Scientist: The target is a dirigent protein from Mesangiospermae, with this sequence: MAPFKTSFTILAAFFSLTFLTTIKSETLFARELSAPDQFGLKTEKMTHLRFYLHDIVTAQHPTAVPVAQAATTNTSSTSFGLVLVIDDPLTVGPDLNSTLVGRAQGMFVMSSQSEVSLTMMMNLVFTEGAYKGSTLSVLAQNLVLKNPRELAIVGGTGVFRFARGYIQLRTHTINMTTLNAIVKYDAYALHY

The starting minibinder is: DKEKEYKAELRQLSHKLAFLNAFINAYSSSGDKDNSEEKKKAKKSYRKVKKEYNKVKKKLKALR

Predicted complex (target, then binder):
Amino acid sequence: MAPFKTSFTILAAFFSLTFLTTIKSETLFARELSAPDQFGLKTEKMTHLRFYLHDIVTAQHPTAVPVAQAATTNTSSTSFGLVLVIDDPLTVGPDLNSTLVGRAQGMFVMSSQSEVSLTMMMNLVFTEGAYKGSTLSVLAQNLVLKNPRELAIVGGTGVFRFARGYIQLRTHTINMTTLNAIVKYDAYALHY
Amino acid sequence: DKEKEYKAELRQLSHKLAFLNAFINAYSSSGDKDNSEEKKKAKKSYRKVKKEYNKVKKKLKALR
Repeated sequence: MAPFKTSFTILAAFFSLTFLTTIKSETLFARELSAPDQFGLKTEKMTHLRFYLHDIVTAQHPTAVPVAQAATTNTSSTSFGLVLVIDDPLTVGPDLNSTLVGRAQGMFVMSSQSEVSLTMMMNLVFTEGAYKGSTLSVLAQNLVLKNPRELAIVGGTGVFRFARGYIQLRTHTINMTTLNAIVKYDAYALHY
Repeated sequence: DKEKEYKAELRQLSHKLAFLNAFINAYSSSGDKDNSEEKKKAKKSYRKVKKEYNKVKKKLKALR
């Protein structure tokens, strides 16, 4: 009598534990984490990155390619609706032959009906040095003819995980015959 | 395949014209006198690209 009751209770507990383990495994989509314990979040630091972006529109191998426009873009005073895809080198100095530090990859959209303005949707992908393999994410307005003009940093990866901040842009040169441009970037990334 | 090639070329030339037009208008409205040489260069480039656009458009029309 007593050994049978005890064995049945142990068997029922075993089934219950097995059930819970299986259910937990199949439903493990998400769990809440304690941020300091899980990610080692500490005092934020500010990293300043300076580099030059090269928009190369006219070349054998262009880095910036117009890919779309609206039916009305050619009659728009601001080229509203023009879309470009970019894969632009980032260099330490304004000379294209200076040290490569990364690439800007994404798109530029002429997005204002009243002024010459880009919406920029791009990743700054670092390929050299201490930040190799890390990225900064940009979604920002660029008032192309202003010096300086400011872009928002909305995220990052690797060293720049949780990054936010801003970038000051100054046009270094623009060639109206080729449409090639060199732009100085001063990025101020707040991250851990 | 010539028709597709000319249409693709016209699209690219049209994009260049739109870009140049935006710079010409921006330089005109900025009020910055130092932009006069850049505006002249942009206008010269616009006329060159427009001439090429019209040449390719003629070639496309001749196919039909």

Colleague: All structures and outcomes here come from computation, not from experiment.

Scientist: The first mutant is L17->V, in the binder's helix 1, where the leucine has no steady target contact. Is binding preserved?

Colleague: Yes, it is predicted to be essentially preserved. Valine makes no lasting contact either, which probably explains why. The starting design remains the parent.

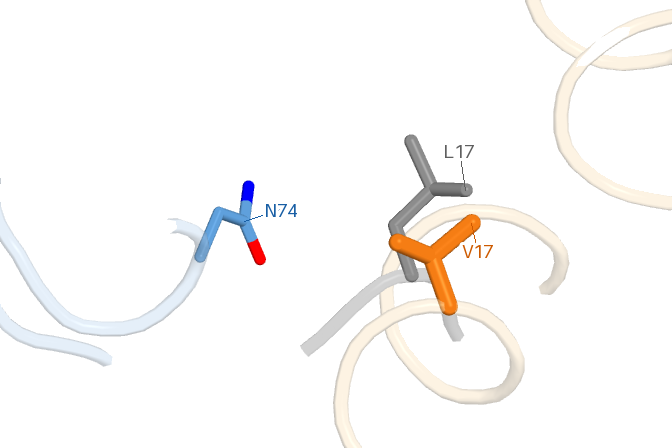
L17->V near target N74, with the old side chain gray, the new one orange and target residues blue. Throughout, dashed lines are the polar contacts of just the one model drawn; some don't hold up in repeat predictions, and the text doesn't count them.

Scientist: In helix 1, R11 has no stable partner, and the backbone of A18 hydrogen-bonds to target S79. Would R11->F/A18->S be a step backward?

Colleague: No, a predicted step forward, and it becomes the parent. F11 rests against target P66 and Q69. S18 keeps the backbone bond and adds hydrogen bonds to target S79 and the T73 backbone, while binder A26 loosens from target V116 and L145. A ring suits proline and a hydroxyl suits polar neighbors, so either replacement could be responsible.

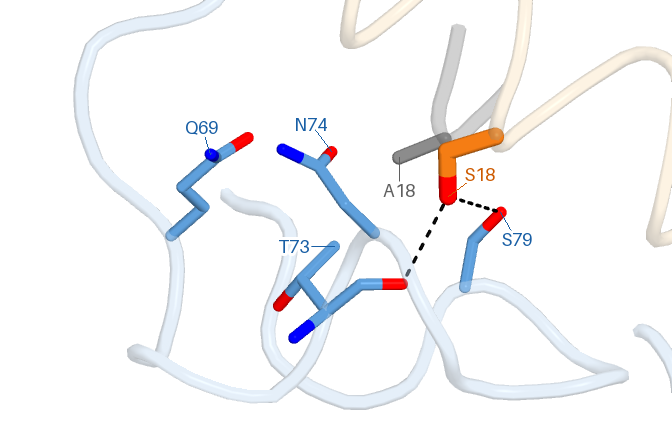
A18->S among target Q69, T73, N74 and S79.

Scientist: Would N35->F, at a helix 2 position without regular target contact, hurt how the binder sticks?

Colleague: No, it is actually predicted to help. F35 doesn't engage the target either, so the contacts don't explain the gain. It is carried forward.

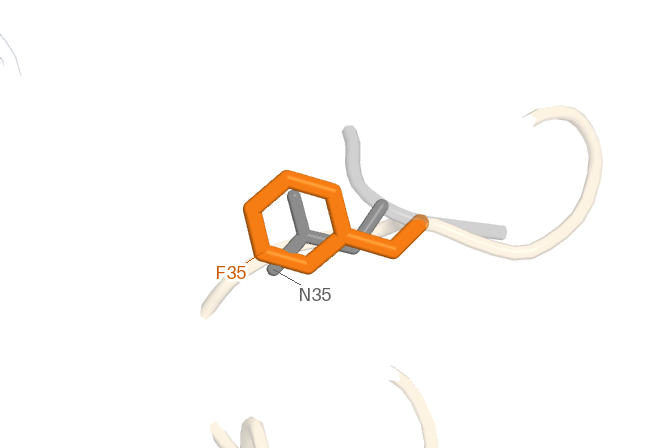
N35->F, with no target residue close enough to draw.

Scientist: In helix 1, F11 lies against target P66 and Q69, and Y27 against target L145 and M176. Is binding impaired by F11->Y/Y27->F?

Colleague: No, modelled binding is preserved, and the parent stays. Y11 keeps target P66 but not Q69, and F27 retains the tyrosine's partners. The rings seem to matter more than the hydroxyls.

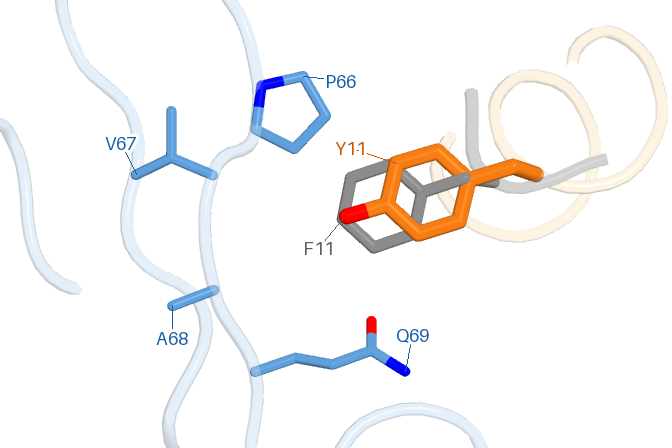
F11->Y beside target P66, V67, A68 and Q69.

Scientist: In helix 2, A42 touches target M176, and S45 hydrogen-bonds to that residue's backbone. Does A42->L/S45->W strengthen binding?

Colleague: No, predicted binding gets far weaker, and the mutant is dropped. It cannot be placed reliably on the target. Larger side chains may leave too little room for target M176, though neither replacement can be blamed alone.

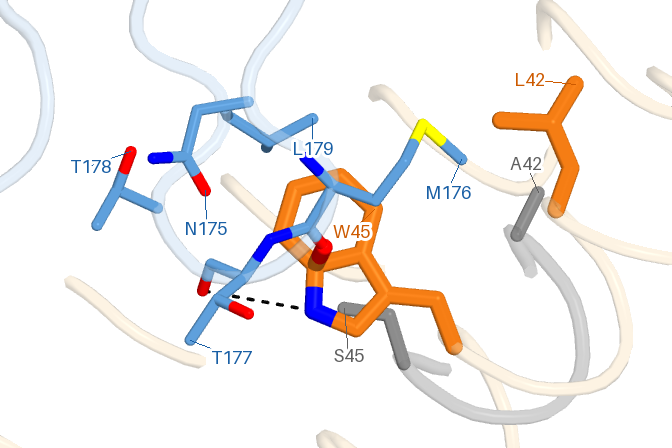
A42->L/S45->W near target N175, M176, T177, T178 and L179.

Scientist: Also in helix 2, K41 leans on target M176, while V49 has no steady partner. After K41->E/V49->T, does the binder attach better?

Colleague: No, it is expected to attach about as before, so the parent stands. E41 still meets target M176, and T49 stays unengaged. Binder K16 trades its hydrogen bond to target T58 for one to the T177 backbone.

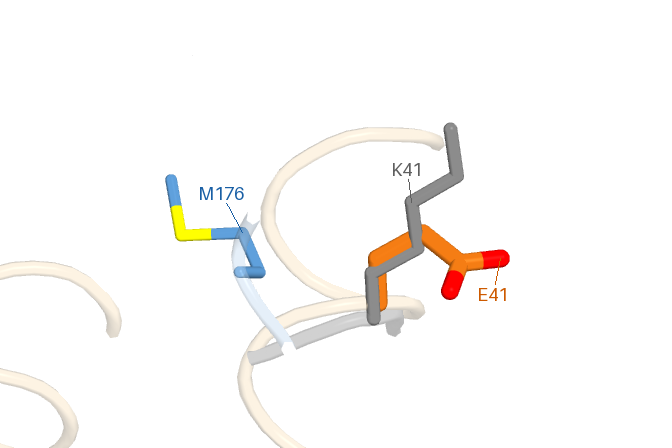
K41->E beside target M176.

Scientist: Is binding preserved with K41->E alone, at that same contact with target M176?

Colleague: Yes, essentially preserved in the prediction, with no change of parent. The contact survives the charge reversal, suggesting that it relies on the side chain's carbon stem.

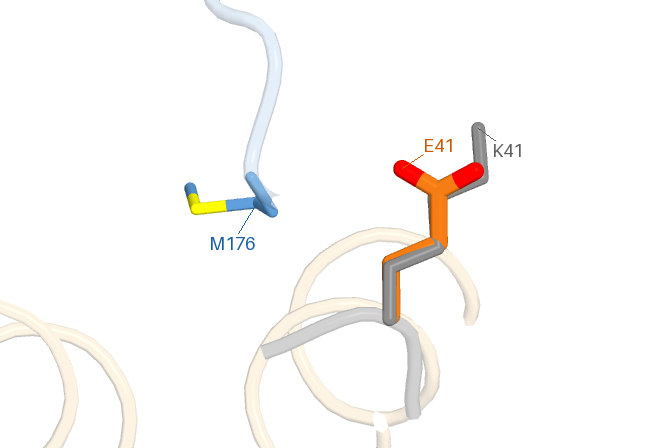
K41->E as a single replacement, with target M176.

Scientist: Binder F19 sits against target L82, L84, M110 and L179, and binder A42 against target M176. Would F19->N/A42->D be a step backward?

Colleague: Yes, computed binding worsens greatly, and the parent is kept. No dependable bound arrangement emerges. Both replacements put polar groups against hydrophobic surfaces, where shedding water is probably costly.

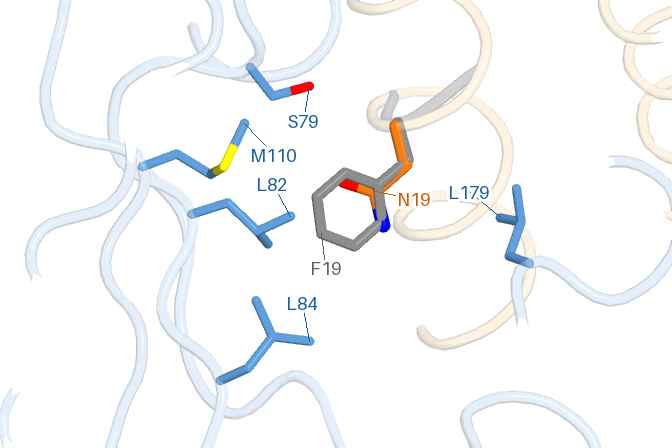
F19->N laid onto the parent's pose, with target S79, L82, L84, M110 and L179.

Scientist: Binder Y27 touches target L145 and M176, while R64, at the binder's end, has no lasting contact. Would Y27->F/R64->Q hurt?

Colleague: No real effect is predicted, and neither replacement is retained. F27 holds the same partners, and binder K16 gains packing against target T58. Again the tyrosine's hydroxyl looks dispensable.

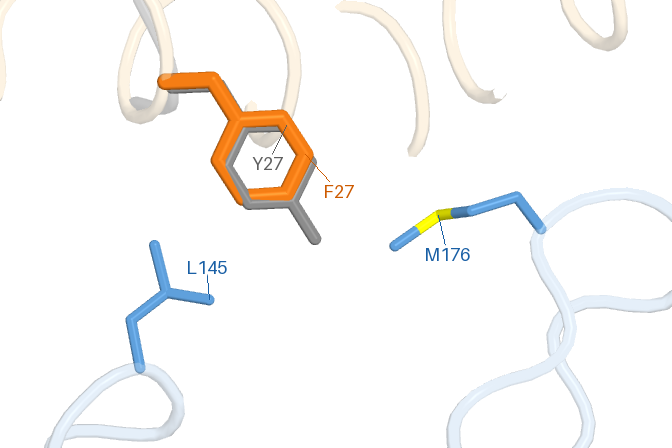
Y27->F next to target L145 and M176.

Scientist: K16 in helix 1 hydrogen-bonds to target T58 and lies along L179. D34 in helix 2 has no stable partner. Is binding impaired by K16->F/D34->E?

Colleague: Yes, predicted binding is impaired, so the parent stays. F16 reaches target T177, T178 and L179, while E34 remains unengaged. A phenyl ring cannot replace the hydrogen bond to target T58, which may outweigh the new packing.

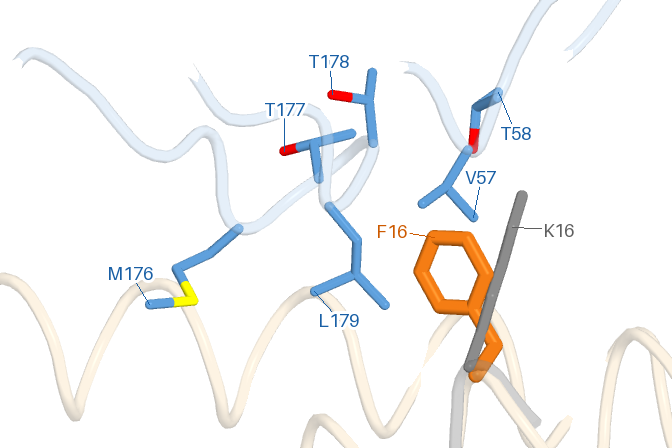
K16->F with target V57, T58, T177, T178 and L179.

Scientist: Binder S18 bonds to target S79 through both backbone and hydroxyl, and binder A42 touches target M176. Does S18->L/A42->M strengthen binding?

Colleague: No, modelled binding gets weaker, and the mutant is set aside. L18 meets target T73 and N74 but keeps only the backbone bond. M42 still touches target M176, yet binder Y27 loses that residue and binder F19 loses target L179. The missing hydroxyl, the extra bulk or both could be the cause.

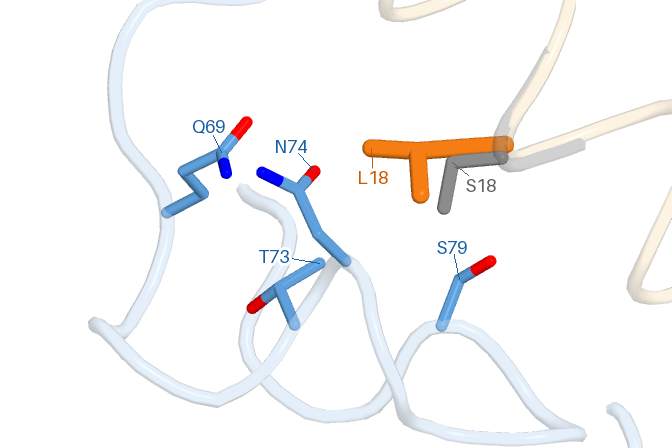
S18->L among target Q69, T73, N74 and S79.

Scientist: In helix 1, A26 only grazes target V116 and L145, and Y27 covers target L145 and M176. After A26->L/Y27->A, does the binder attach better?

Colleague: No, it is predicted to attach less well, so the parent remains. L26 reaches target L145, but A27 loses the ring's contacts. Binder S18 also loses its hydroxyl bond to target S79, and binder F19 leaves target L82 and L84. A neighboring leucine apparently cannot stand in for the ring.

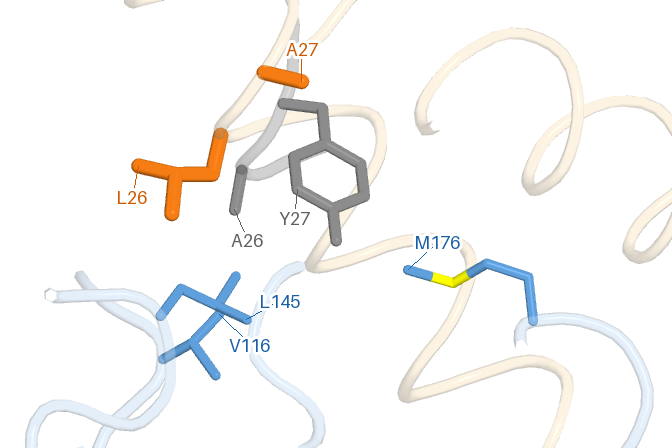
A26->L/Y27->A with target V116, L145 and M176.

Scientist: N21 in helix 1 just brushes target S76 and S77, and binder S45 bonds to the backbone of target M176. Would N21->S/S45->M hurt?

Colleague: Yes, it is predicted to hurt badly and is discarded. S21 skims target S77, while M45 touches target T177 without the hydrogen bond. Binder Y27 and A42 both lose target M176, so S45 may help seat this region, though its effect isn't isolated.

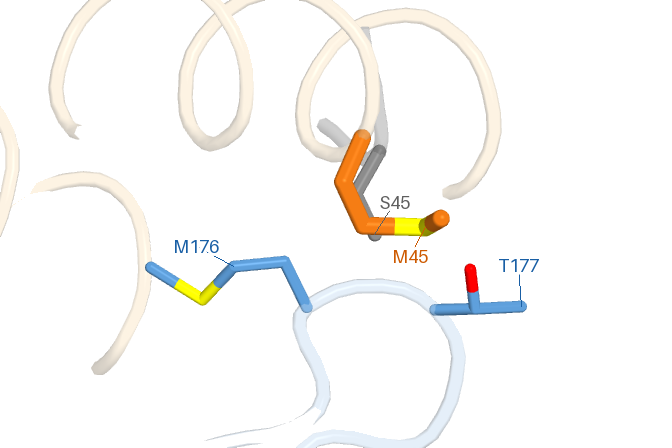
S45->M beside target M176 and T177.

Scientist: In helix 1, H15 contacts target P66 and L82, and F19 contacts target L82, L84, M110 and L179. Is binding impaired by H15->S/F19->M?

Colleague: Not at all; predicted binding is greatly enhanced, making this the parent. S15 keeps target P66 and hydrogen-bonds to Q69, while M19 keeps target L82 and L179. Nearby, binder F11 gains target A68, binder Q12 bonds to the target's P66 backbone, and binder S14 bonds to target Q69. A smaller residue and a more flexible one may together let the helix settle against that strand.

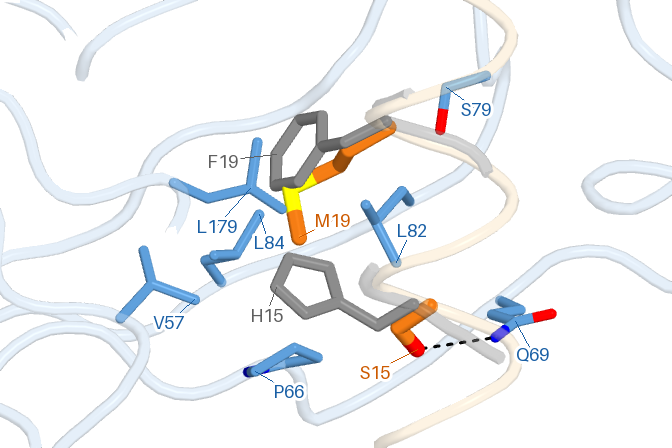
H15->S/F19->M with target P66, Q69, L82, L84 and L179.

Scientist: A22 in helix 1 rests on target T78. Does A22->L strengthen binding?

Colleague: No, computed binding gets weaker, so alanine stays. Leucine adds target S79, M110 and V116, and hydrogen bonds form elsewhere to target N74 and S79. However, binder S18 and N25 lose their bonds to the target's T73 and S77 backbones, and binder F23 loses target V144. The bulk probably shifts the helix, so touching more need not mean fitting better.

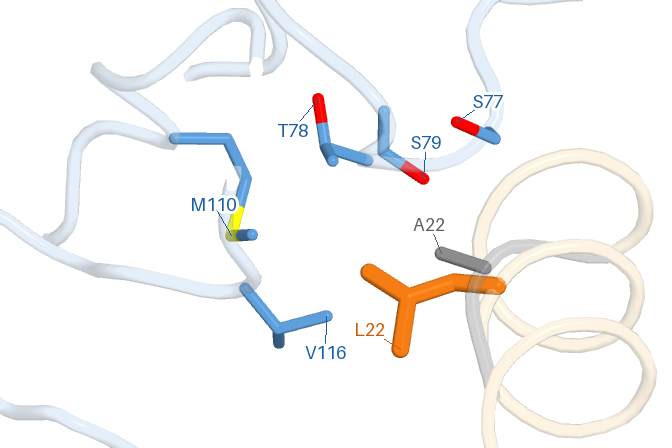
A22->L among target S77, T78, S79, M110 and V116.

Scientist: Q12 in helix 1 touches target P66 and bonds to its backbone, while binder M19 meets target L82 and L179. After Q12->W/M19->W, does the binder attach better?

Colleague: No, it is expected to attach less well, and the parent holds. W12 spreads over target V57, P62, V65 and P66 without the hydrogen bond, and W19 swaps target L82 for M110. Binder K16 loses its bond to target T58, and binder F23 loses target L179. The large rings may disturb more than they contribute.

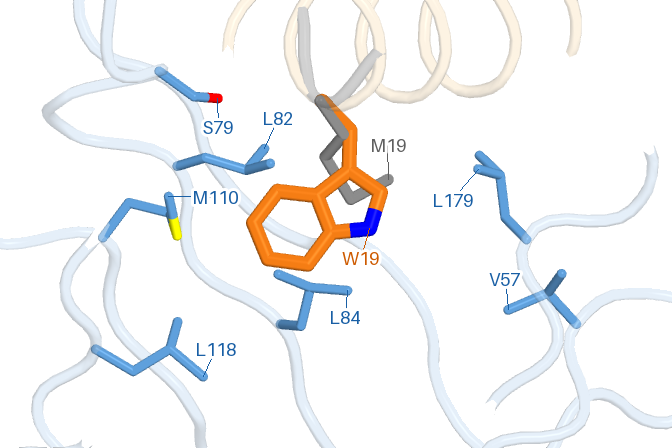
M19->W with target L82, L84, M110, L118 and L179.

Scientist: Binder F11 now lies across target P66, V67, A68 and Q69. Is binding preserved in the F11->N mutant?

Colleague: No, predicted binding is sharply reduced, so phenylalanine stays. N11 finds no steady partner, and binder Q12, S14 and S15 lose their hydrogen bonds to that strand. New bonds to target N74 and S79 don't compensate. The ring likely anchors this end of the helix.

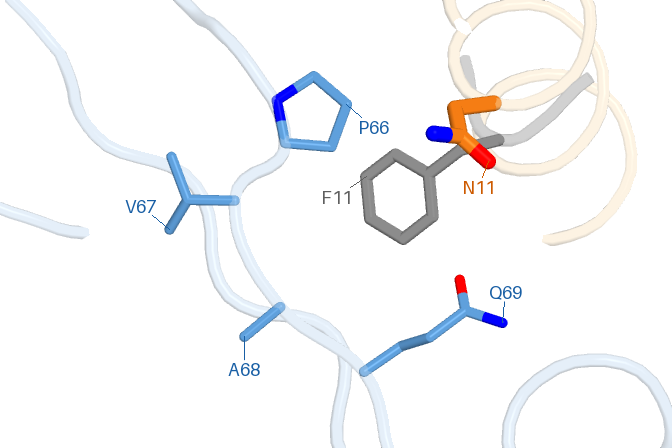
F11->N beside target P66, V67, A68 and Q69.

Scientist: Binder S18 bonds to target S79 and the T73 backbone, and binder M19 touches target L82 and L179. Would S18->Q/M19->L be a step backward?

Colleague: Yes, modelled binding worsens, and the parent is kept. L19 has methionine's partners, but Q18 lies against target T73 and N74, bonding to S79 only through its own backbone. Binder N21 and A26 gain contacts, while binder A22 loses target T78 and binder F23 loses target V144. Glutamine may be too long for serine's bonds, though leucine could contribute.

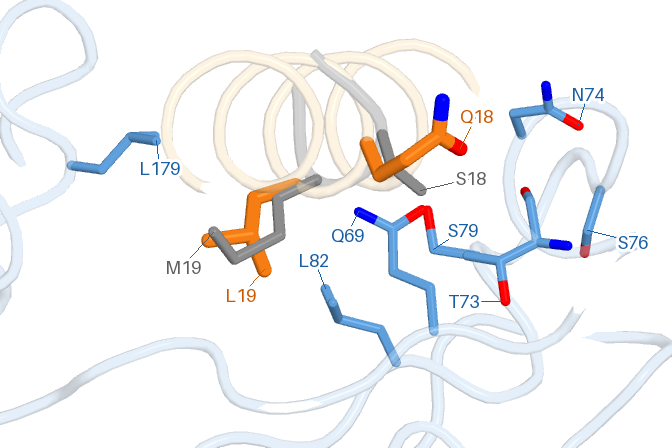
S18->Q/M19->L with target T73, N74, S79, L82 and L179.

Scientist: Which design is best overall?

Colleague: The one carrying R11->F/H15->S/A18->S/F19->M/N35->F, predicted to bind far better than the start, with a confidently modelled interface: DKEKEYKAELFQLSSKLSMLNAFINAYSSSGDKDFSEEKKKAKKSYRKVKKEYNKVKKKLKALR

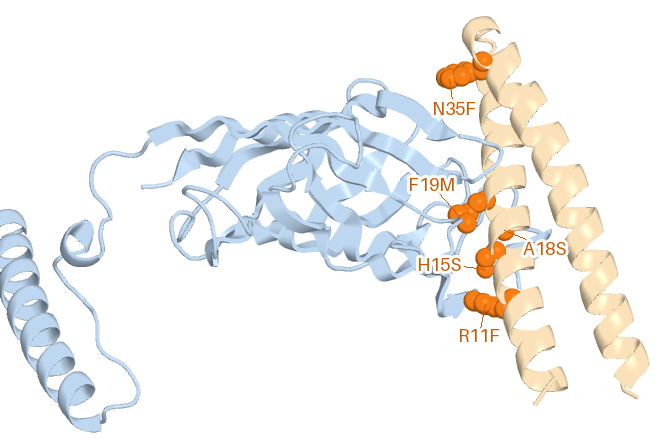
The final complex, with the target pale blue, the binder pale orange and side chains that differ from the start as orange spheres.

Scientist: What does this target want from a binder?

Colleague: The predictions favor an aromatic ring at binder position 11 over the target strand from P66 to Q69, supported by hydrogen bonds from binder Q12, S14 and S15. They also favor lysine at 16 for target T58, serine at 18 for target T73 and S79, and methionine at 19 for target L82 and L179, though that evidence comes from paired replacements.

Around target L145 and M176, the favored design keeps rings at binder positions 23 and 27, with tyrosine or phenylalanine at 27, plus small residues at 42 and 45, the latter able to hydrogen-bond. The predictions discourage bulk at 18, 22, 42 and 45, polar groups on the hydrophobic patches, and trading hydrogen bonds for extra packing.